A mostly helical site on a Vibrio phage tail protein sets aromatic and aliphatic side chains among acidic and basic ones. The chemical problem for a binder, here a nanobody, is that covering nonpolar surface also strips water from the neighbouring charges. All structures and outcomes below are computed rather than measured, with binding predicted from how a model scores the interface.

Target sequence: MLKHFISSTTGEYIKSEQLAVKMGFTTSQSLPEVELAENEYFAMLDADGKVQYWPDDANCTWQVKTRFEKVSAYNKADRVTKIFDDHSLVTDDFTLKAPNTQFDVWDEALDNWQTDLQAQYEAEVQRVTNIRESLYAQIVDRLNNEAKMIRRVEGNEAKAAEYEAQADAAYLKIRADNPWPVAPITE

Starting nanobody: EVQLVESGGRLVRTGGSLRLSCAASGFTFSMFAMGWFRQAPGKEREVVAAINRNGDSTTHASFVKGRFTISRDNAKNTVYLQMNSLKPEDTAVYYCAASGYRYSATPELWEYWGQGTQVTVSS

Modelled complex:
């Protein structure tokens, strides 16, 4: 007798076999003649959605169920990530496409993210400014302050000038090592 | 490309007034200190005035005390030098300059330079 095996936990159809003996978690009910979507499966469940040890004795029927697979999507307005239980549940204010940068703005006509190059440039200018200011304070200002003390306290103009020259050289090296970004093309 | 373009230099009589402008492009103007330098024939380039990025701190050379005023308009990417009570010794080419750090009297510490505008003060 043809029997259909089901999962004891989900009721999902596993396989069909010819059996001479009665076995739990099997049914003789024919599978529905329904074409399943990629994420659908047949499950033998009672009216409450539960799996039964003897499905044919418990008034169970084949039901079409959907596998949910969690997906991350990104809010088009603010790039904030939200987890949806399945891709079919993602609302129109979200996209499955991940932004590449924090400066990405959603372009509805292109159905994709576009980087705000001006905002990215301005942020890089601020980053370079902060780095330069930190290094100038740590190195350039210290050398100039030492030069001031040498001139005022020791009266040694030549030595103070050497420290000022070192401060200028450090400034120029910091500037060379931390170049300003190139502004984006305005067209 | 970074550009600083000075304008407003002309011939003016002793005691007259003149306003120089410097239009900036190709960089984030509001993040830079700005300054005016001048160079007379046979002399070294010297700082005239400087202004910090926000415009709330200015420095003027002692030789222009009370006569010149530096200002900036960050919305227009422009720095200005108002020159009053002009003297023949103010005759020079005036240069606009920008620095991404602190302003300095040392020209070598300034990053970007304009081409200059000629100011001539006749007696």
């Amino acid at each position: 007798m043809l029997k259909h095996f089901i999962s004891s936990t989900t009721g999902e159809y596993i396989k069909s076999e010819q059996l001479a003996v009665k076995m739990g978690f099997t049914t003789s009910q024919s599978l529905p003649e329904v074409e399943l979507a990629e994420n659908e499966y047949f499950a033998m469940l009672d009216a409450d959605g539960k799996v039964q040890y003897w499905p044919d004795d418990a008034n169970c029927t084949w039901q079409v169920k959907t596998r949910f697979e969690k997906v991350s999507a990104y809010n088009k307005a603010d790039r904030v990530t939200k987890i949806f239980d399945d891709h079919s549940l993602v609302t129109d204010d979200f996209t499955l496409k991940a932004p590449n940068t924090q400066f990405d703005v959603w372009d509805e006509a292109l159905d994709n993210w576009q980087t705000d190059l001006q905002a990215q440039y301005e942020a890089e200018v601020q980053r370079v400014t902060n780095i330069r200011e930190s290094l100038y304070a740590q190195i350039v200002d210290r050398l100039n302050n030492e030069a001031k003390m040498i001139r005022r306290v020791e009266g040694n103009e030549a030595k103070a000038a050497e420290y000022e020259a070192q401060a200028d050289a450090a400034y120029l090296k910091i500037r060379a090592d931390n170049p300003w970004p190139v502004a984006p093309i305005t067209e | 490309e970074v550009q600083l373009v000075e304008s407003g230099g002309r011939l003016v009589r002793t005691g007259g007034s003149l306003r120089l402008s410097c239009a900036a492009s190709g960089f984030t103007f509001s993040m830079f200190a700005m300054g005016w330098f001048r160079q007379a024939p046979g002399k070294e380039r010297e700082v005239v005035a400087a202004i910090n990025r926000n415009g709330d701190s200015t420095t003027h050379a002692s030789f222009v005390k009370g006569r010149f005023t530096i200002s900036r308009d960050n919305a227009k990417n422009t720095v200005y030098l108002q020159m009053n009570s002009l003297k023949p010794e103010d005759t020079a080419v005036y240069y606009c300059a920008a620095s991404g750090y602190r302003y300095s009297a040392t020209p070598e510490l300034w990053e970007y330079w304009g081409q200059g505008t000629q100011v001539t003060v006749s007696s």

Numbering is sequential along each chain and follows no antibody scheme. Each mutant is compared with the parent sequence, meaning the best design so far.

At the start, the nanobody's CDR1 loop makes a backbone hydrogen bond from Thr28 to target Tyr121, while its Met31 and Phe32 rest on target Thr129 and Trp180, respectively. Arg53 in CDR2 pairs with target Glu133. CDR3 contributes Tyr101, Arg102, Leu109, Glu111 and Tyr112. All edits are to the nanobody.

The mutant p.Arg102Gly with p.Pro107Tyr, both in CDR3, is predicted to bind worse. In the parent sequence, Arg102 forms a salt bridge with target Asp141, and Pro107 has no stable contact. The model cannot place the mutant reliably. Removing the charge or loosening the loop could each be responsible.

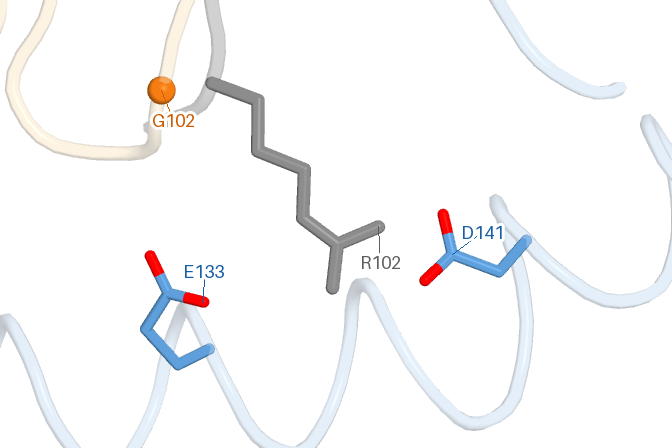
The p.Arg102Gly edit is overlaid on the parent pose near target Glu133 and Asp141, with the old side chain gray, the new residue orange and target residues blue. In every panel, a dashed line is a polar contact in that particular model; only those that persist from model to model count as bonds in the text.

Combining p.Arg53Tyr and p.Tyr101Met is inferior by the score. Tyrosine lacks the charge that Arg53 offers target Glu133. Methionine lacks both the ring that Tyr101 lays against target Tyr136 and Tyr171 and a hydroxyl for hydrogen bonding to Asp141. Either loss may matter, though the new pose is uncertain.

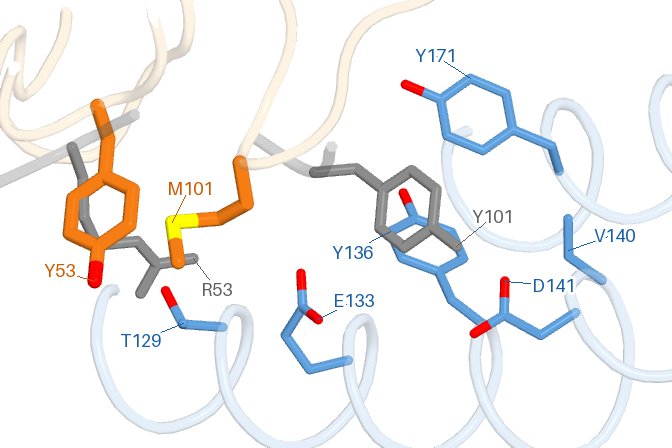
The edits p.Tyr101Met and p.Arg53Tyr appear with target Glu133, Tyr136, Asp141 and Tyr171.

With p.Tyr101Lys and p.Trp110Phe, predicted binding is worse. A flexible cation replaces the packed Tyr101 ring, while Trp110, also in CDR3, only grazes target Arg175 to begin with. That makes position 101 the likelier cause, but the edits are not separated and no dependable pose emerges.

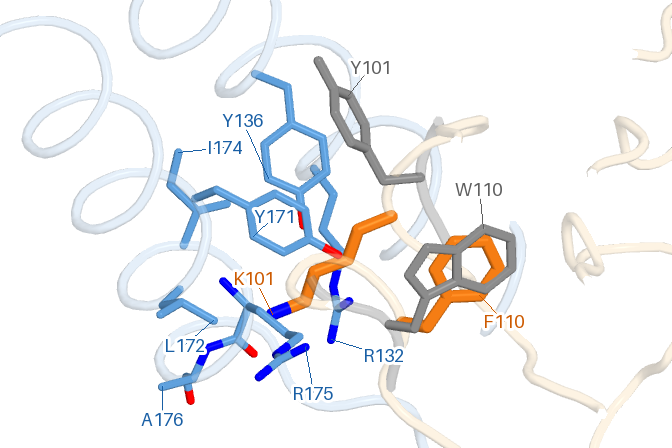
Overlaid on the parent pose, p.Tyr101Lys and p.Trp110Phe are shown with target Tyr136, Tyr171 and Arg175.

The single edit p.Glu111Asp is inferior by the score. Glu111 has three target partners: it forms a salt bridge with Arg132, lies against Arg175 and hydrogen bonds to Trp180. Aspartate keeps the charge but is one methylene shorter, so it probably cannot reach them all. The mutant's own contacts are unresolved.

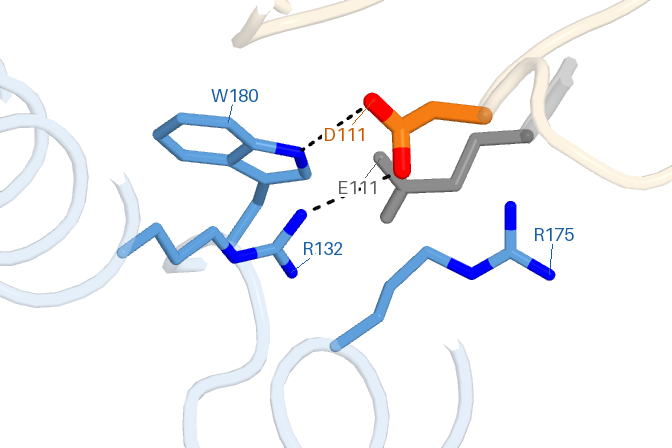
The p.Glu111Asp edit is shown with target Arg132, Arg175 and Trp180.

The mutant p.Thr28Lys with p.Ser99Met is predicted to bind better. Lys28 lies against target Val125, where Thr28 offered a backbone hydrogen bond to Tyr121. In CDR3, Met99 packs against target Tyr171, which serine hardly reached, and Leu109 gains a backbone hydrogen bond to target Arg175. Both longer side chains plausibly bury more nonpolar surface, though neither can be credited alone. Both enter the parent sequence.

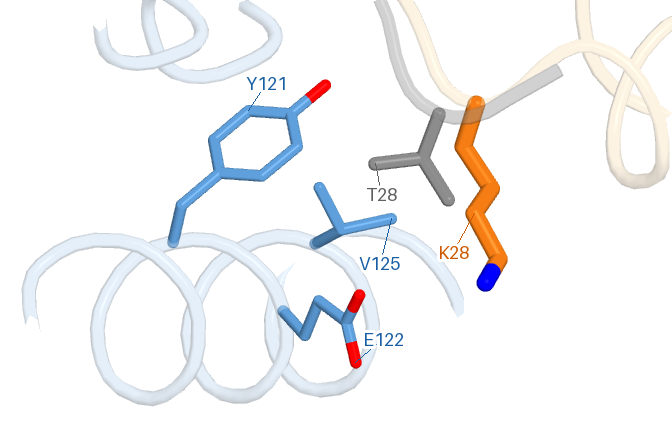
The p.Thr28Lys edit appears beside target Tyr121, Glu122 and Val125.

Pairing p.Phe32Val with p.Glu111Asp is far inferior by the score. Both original residues contact target Trp180, so shrinking them together may undermine that patch twice over. The model settles on no pose that could confirm this.

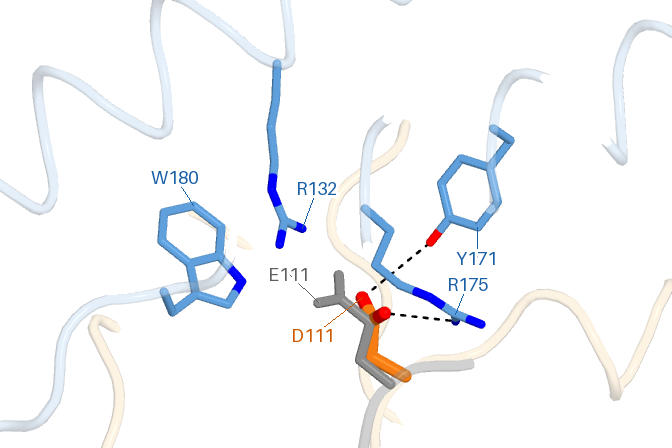
Target Arg132, Tyr171, Arg175 and Trp180 are drawn around p.Glu111Asp.

The mutant p.Phe27Val with p.Arg102Tyr is predicted to bind about as well as the parent sequence. Either residue at CDR1 position 27 merely brushes target Tyr121. Tyr102 trades the salt bridge with target Asp141 for a hydrogen bond and packs against Tyr136, Val140, Asp141 and Tyr171. A backbone hydrogen bond to target Tyr171 also shifts from nanobody Leu109 to Gly100. New packing may offset the lost charge pair; neither edit is kept.

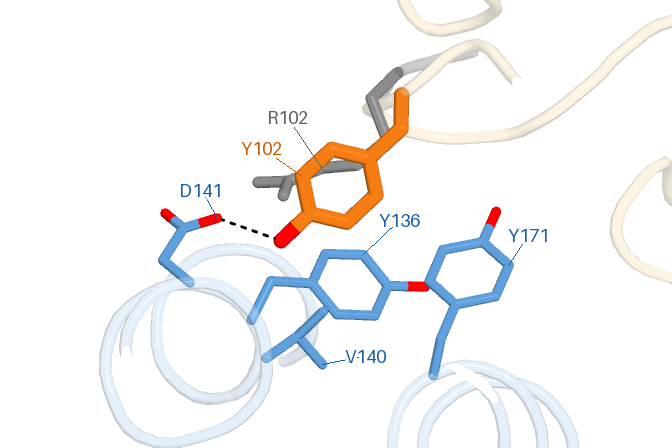
The p.Arg102Tyr edit is shown with target Tyr136, Val140, Asp141 and Tyr171.

On its own, p.Phe32Pro is predicted to bind worse. Proline holds no steady contact where the phenyl ring met target Trp180, and neighbouring Met31 leaves target Thr129. Nanobody Phe29 picks up Trp180, and Tyr101 gains packing against target Val140 and Asp141, apparently without compensating. Proline may reshape CDR1 as well as removing the ring.

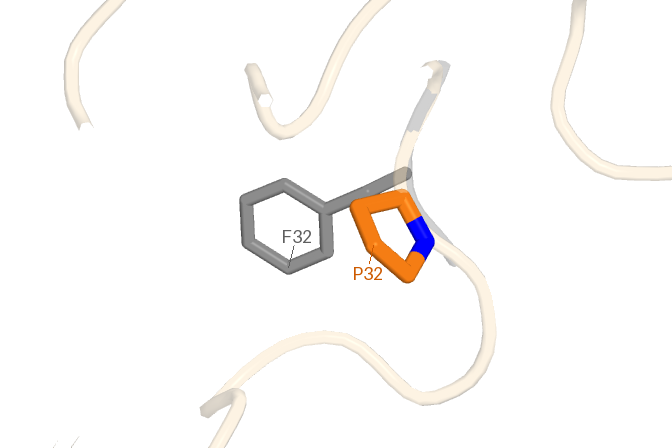
The p.Phe32Pro edit is shown with the parent nanobody laid onto the new pose and no target residue near enough to draw.

Together, p.Met99Arg and p.Glu111Asp are far inferior by the score. The mutant has no reliable placement. It puts a charge where methionine covered target Tyr171, which may compound the shorter reach of Asp111 toward target Arg132.

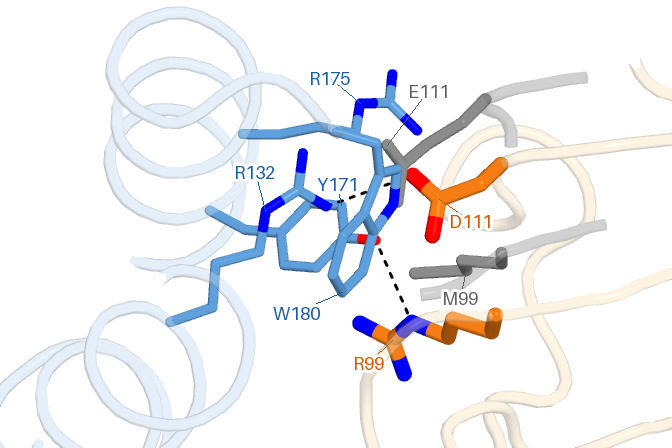
The edits p.Glu111Asp and p.Met99Arg appear with target Arg132, Tyr171, Arg175 and Trp180.

Predicted binding is far worse for p.Trp110Tyr with p.Glu111Asp, and the pose is again uncertain. Shortening Glu111 is already unfavorable alone. The glancing contact of Trp110 with target Arg175 does not reveal whether its replacement adds to the cost.

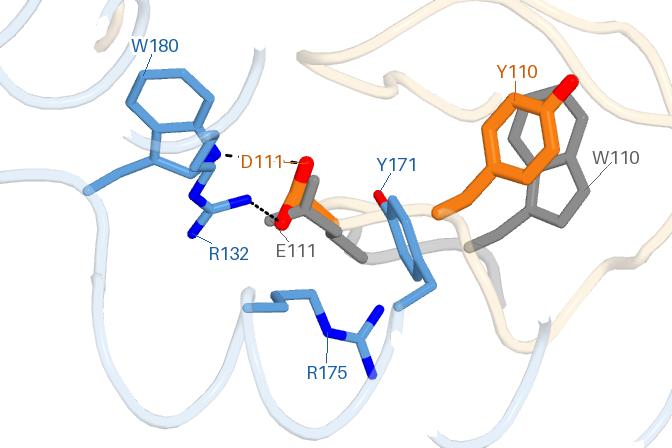
The edits p.Glu111Asp and p.Trp110Tyr are drawn with target Arg132, Tyr171, Arg175 and Trp180.

By the score, p.Glu111Thr is far inferior. Threonine has neither the charge to pair with target Arg132 nor glutamate's reach toward Arg175 and Trp180. Although its contacts cannot be assigned, this result and the aspartate mutants suggest that both properties matter.

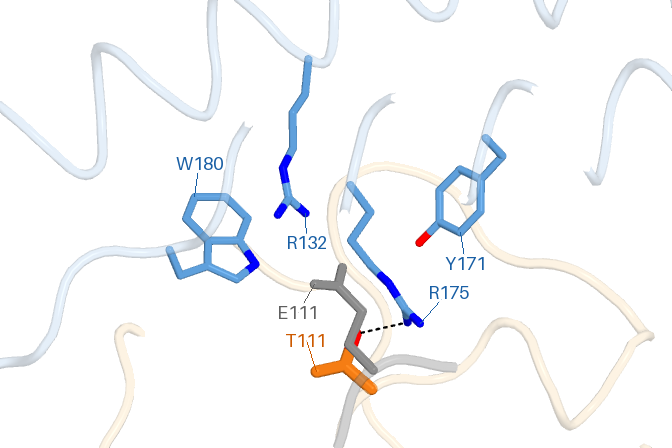
The p.Glu111Thr edit is shown with target Arg132, Tyr171, Arg175 and Trp180.

The mutant p.Leu109Phe is superior by the score. Like leucine, Phe109 packs against target Asp168, Tyr171 and Leu172 and makes backbone hydrogen bonds to Tyr171 and Arg175. Nanobody Glu108 adds a backbone hydrogen bond to Arg175. The larger hydrophobe may seat the loop more snugly on this helix, and it joins the parent sequence.

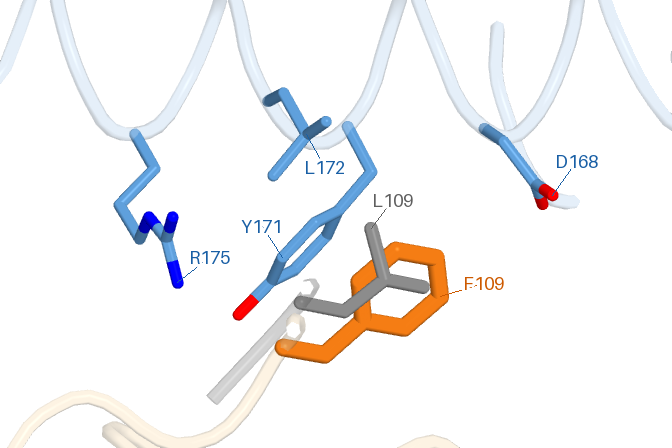
The p.Leu109Phe edit appears with target Asp168, Tyr171, Leu172 and Arg175.

The pair p.Gly26Met and p.Tyr101Arg is predicted to bind far worse. Gly26 in CDR1 only skims target Tyr121 and Ala183, while Tyr101 now rests against target Glu133. Arginine might seem suited to that acid, but no trustworthy pose results. Losing the ring or glycine's backbone freedom could explain the drop.

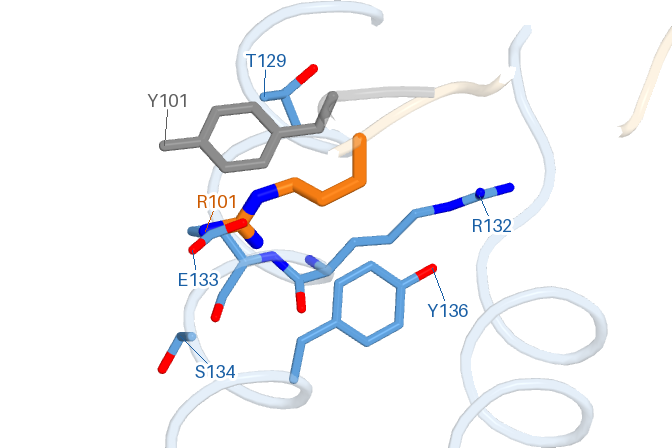
The p.Tyr101Arg edit is overlaid on the parent pose near target Thr129, Arg132, Glu133 and Tyr136.

The edit p.Phe109Arg gives a mutant that is far inferior by the score. Arg109 gains a salt bridge with target Asp168 and retains both backbone hydrogen bonds and the Tyr171 packing, but no longer covers Leu172. The ion pair apparently cannot repay the lost nonpolar contact and the cost of desolvating a charge.

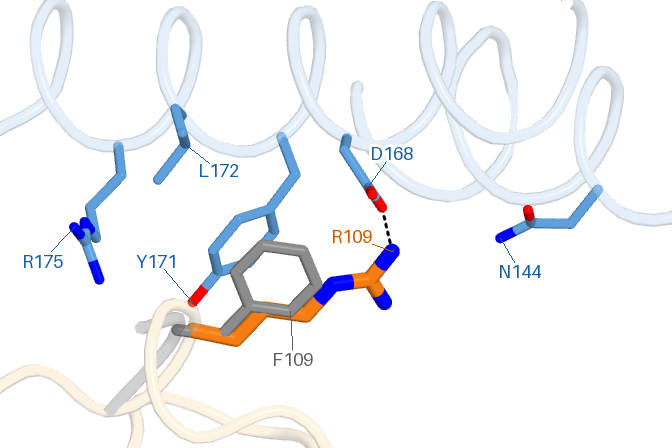
Target Asp168, Tyr171, Leu172 and Arg175 are drawn around p.Phe109Arg.

With p.Phe109Tyr and p.Tyr112Arg, the nanobody is predicted to bind far worse. Tyr109 hydrogen bonds to target Asp168 but, like arginine, gives up Leu172. Position 112 has only marginal contact with target Trp180 in both parent and mutant. Nanobody Lys28 also loses a backbone hydrogen bond to target Tyr121. Polarity at 109 is again a suspect, although the new charge at 112 may contribute.

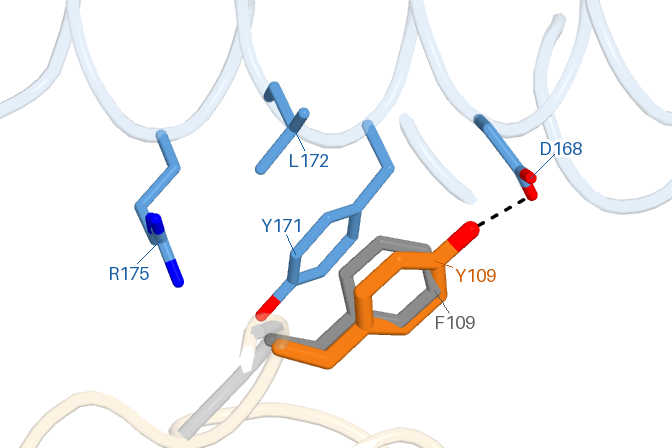
The p.Phe109Tyr edit is shown with target Asp168, Tyr171, Leu172 and Arg175.

The mutant p.Lys28Tyr with p.Phe109Leu is superior by the score. Tyr28 gives up lysine's salt bridge with target Glu122, keeps the packing against Glu122 and Val125 and the backbone hydrogen bond to Tyr121, and adds packing against Tyr121. Leu109 still covers target Asp168, Tyr171 and Leu172, though its backbone hydrogen bond to Tyr171 disappears, as does the one from nanobody Glu108 to target Arg175. Nanobody Glu111 gains packing against target Trp180. Since phenylalanine earlier outscored leucine, Tyr28 is the likelier source of the gain, but it is not tested alone. Both edits are kept.

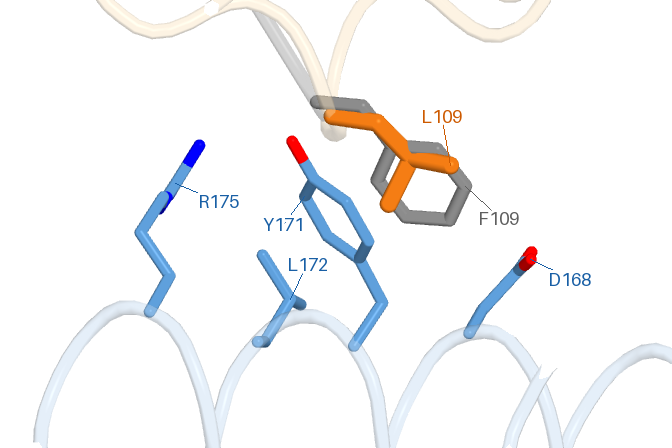
The p.Phe109Leu edit appears with target Asp168, Tyr171, Leu172 and Arg175.

This mutant is the best of the series, differing from the start by p.Thr28Tyr and p.Ser99Met. It is predicted to bind far better than the start, with moderate confidence in the modelled interface.

Final nanobody: EVQLVESGGRLVRTGGSLRLSCAASGFYFSMFAMGWFRQAPGKEREVVAAINRNGDSTTHASFVKGRFTISRDNAKNTVYLQMNSLKPEDTAVYYCAAMGYRYSATPELWEYWGQGTQVTVSS

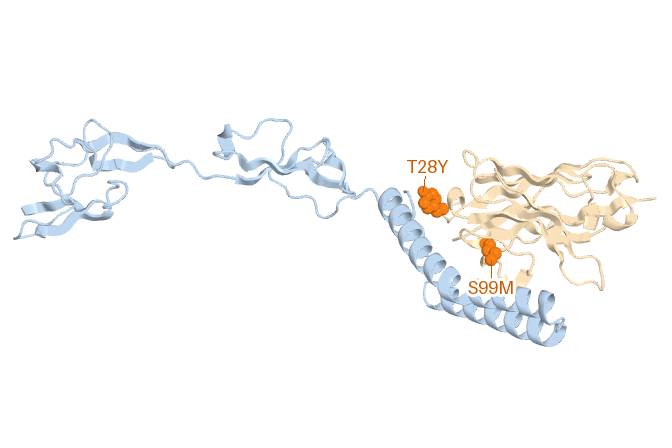
The whole final complex shows the target in pale blue and the nanobody in pale orange, with side chains that differ from the start as orange spheres.

Against this target, the predictions favor broad nonpolar packing around a few well-placed charges. In CDR1, that means aromatic residues at 28, against target Tyr121, Glu122 and Val125, and at 32, against Trp180, with Met31 covering target Val125 and Thr129. In CDR3, they favor methionine at 99 against target Tyr171, tyrosine at 101, and leucine or phenylalanine at 109 to cover target Leu172. Position 111 appears to need glutamate's charge and length to engage target Arg132, Arg175 and Trp180. Nanobody Arg102 ends up paired with target Glu133 and Asp141, though tyrosine seems tolerated there. The predictions disfavor shortening Glu111, proline at 32, and trading nonpolar contact at 109 for a polar bond to target Asp168. Replacing Tyr101 also looks unfavorable, although that evidence comes only from paired edits.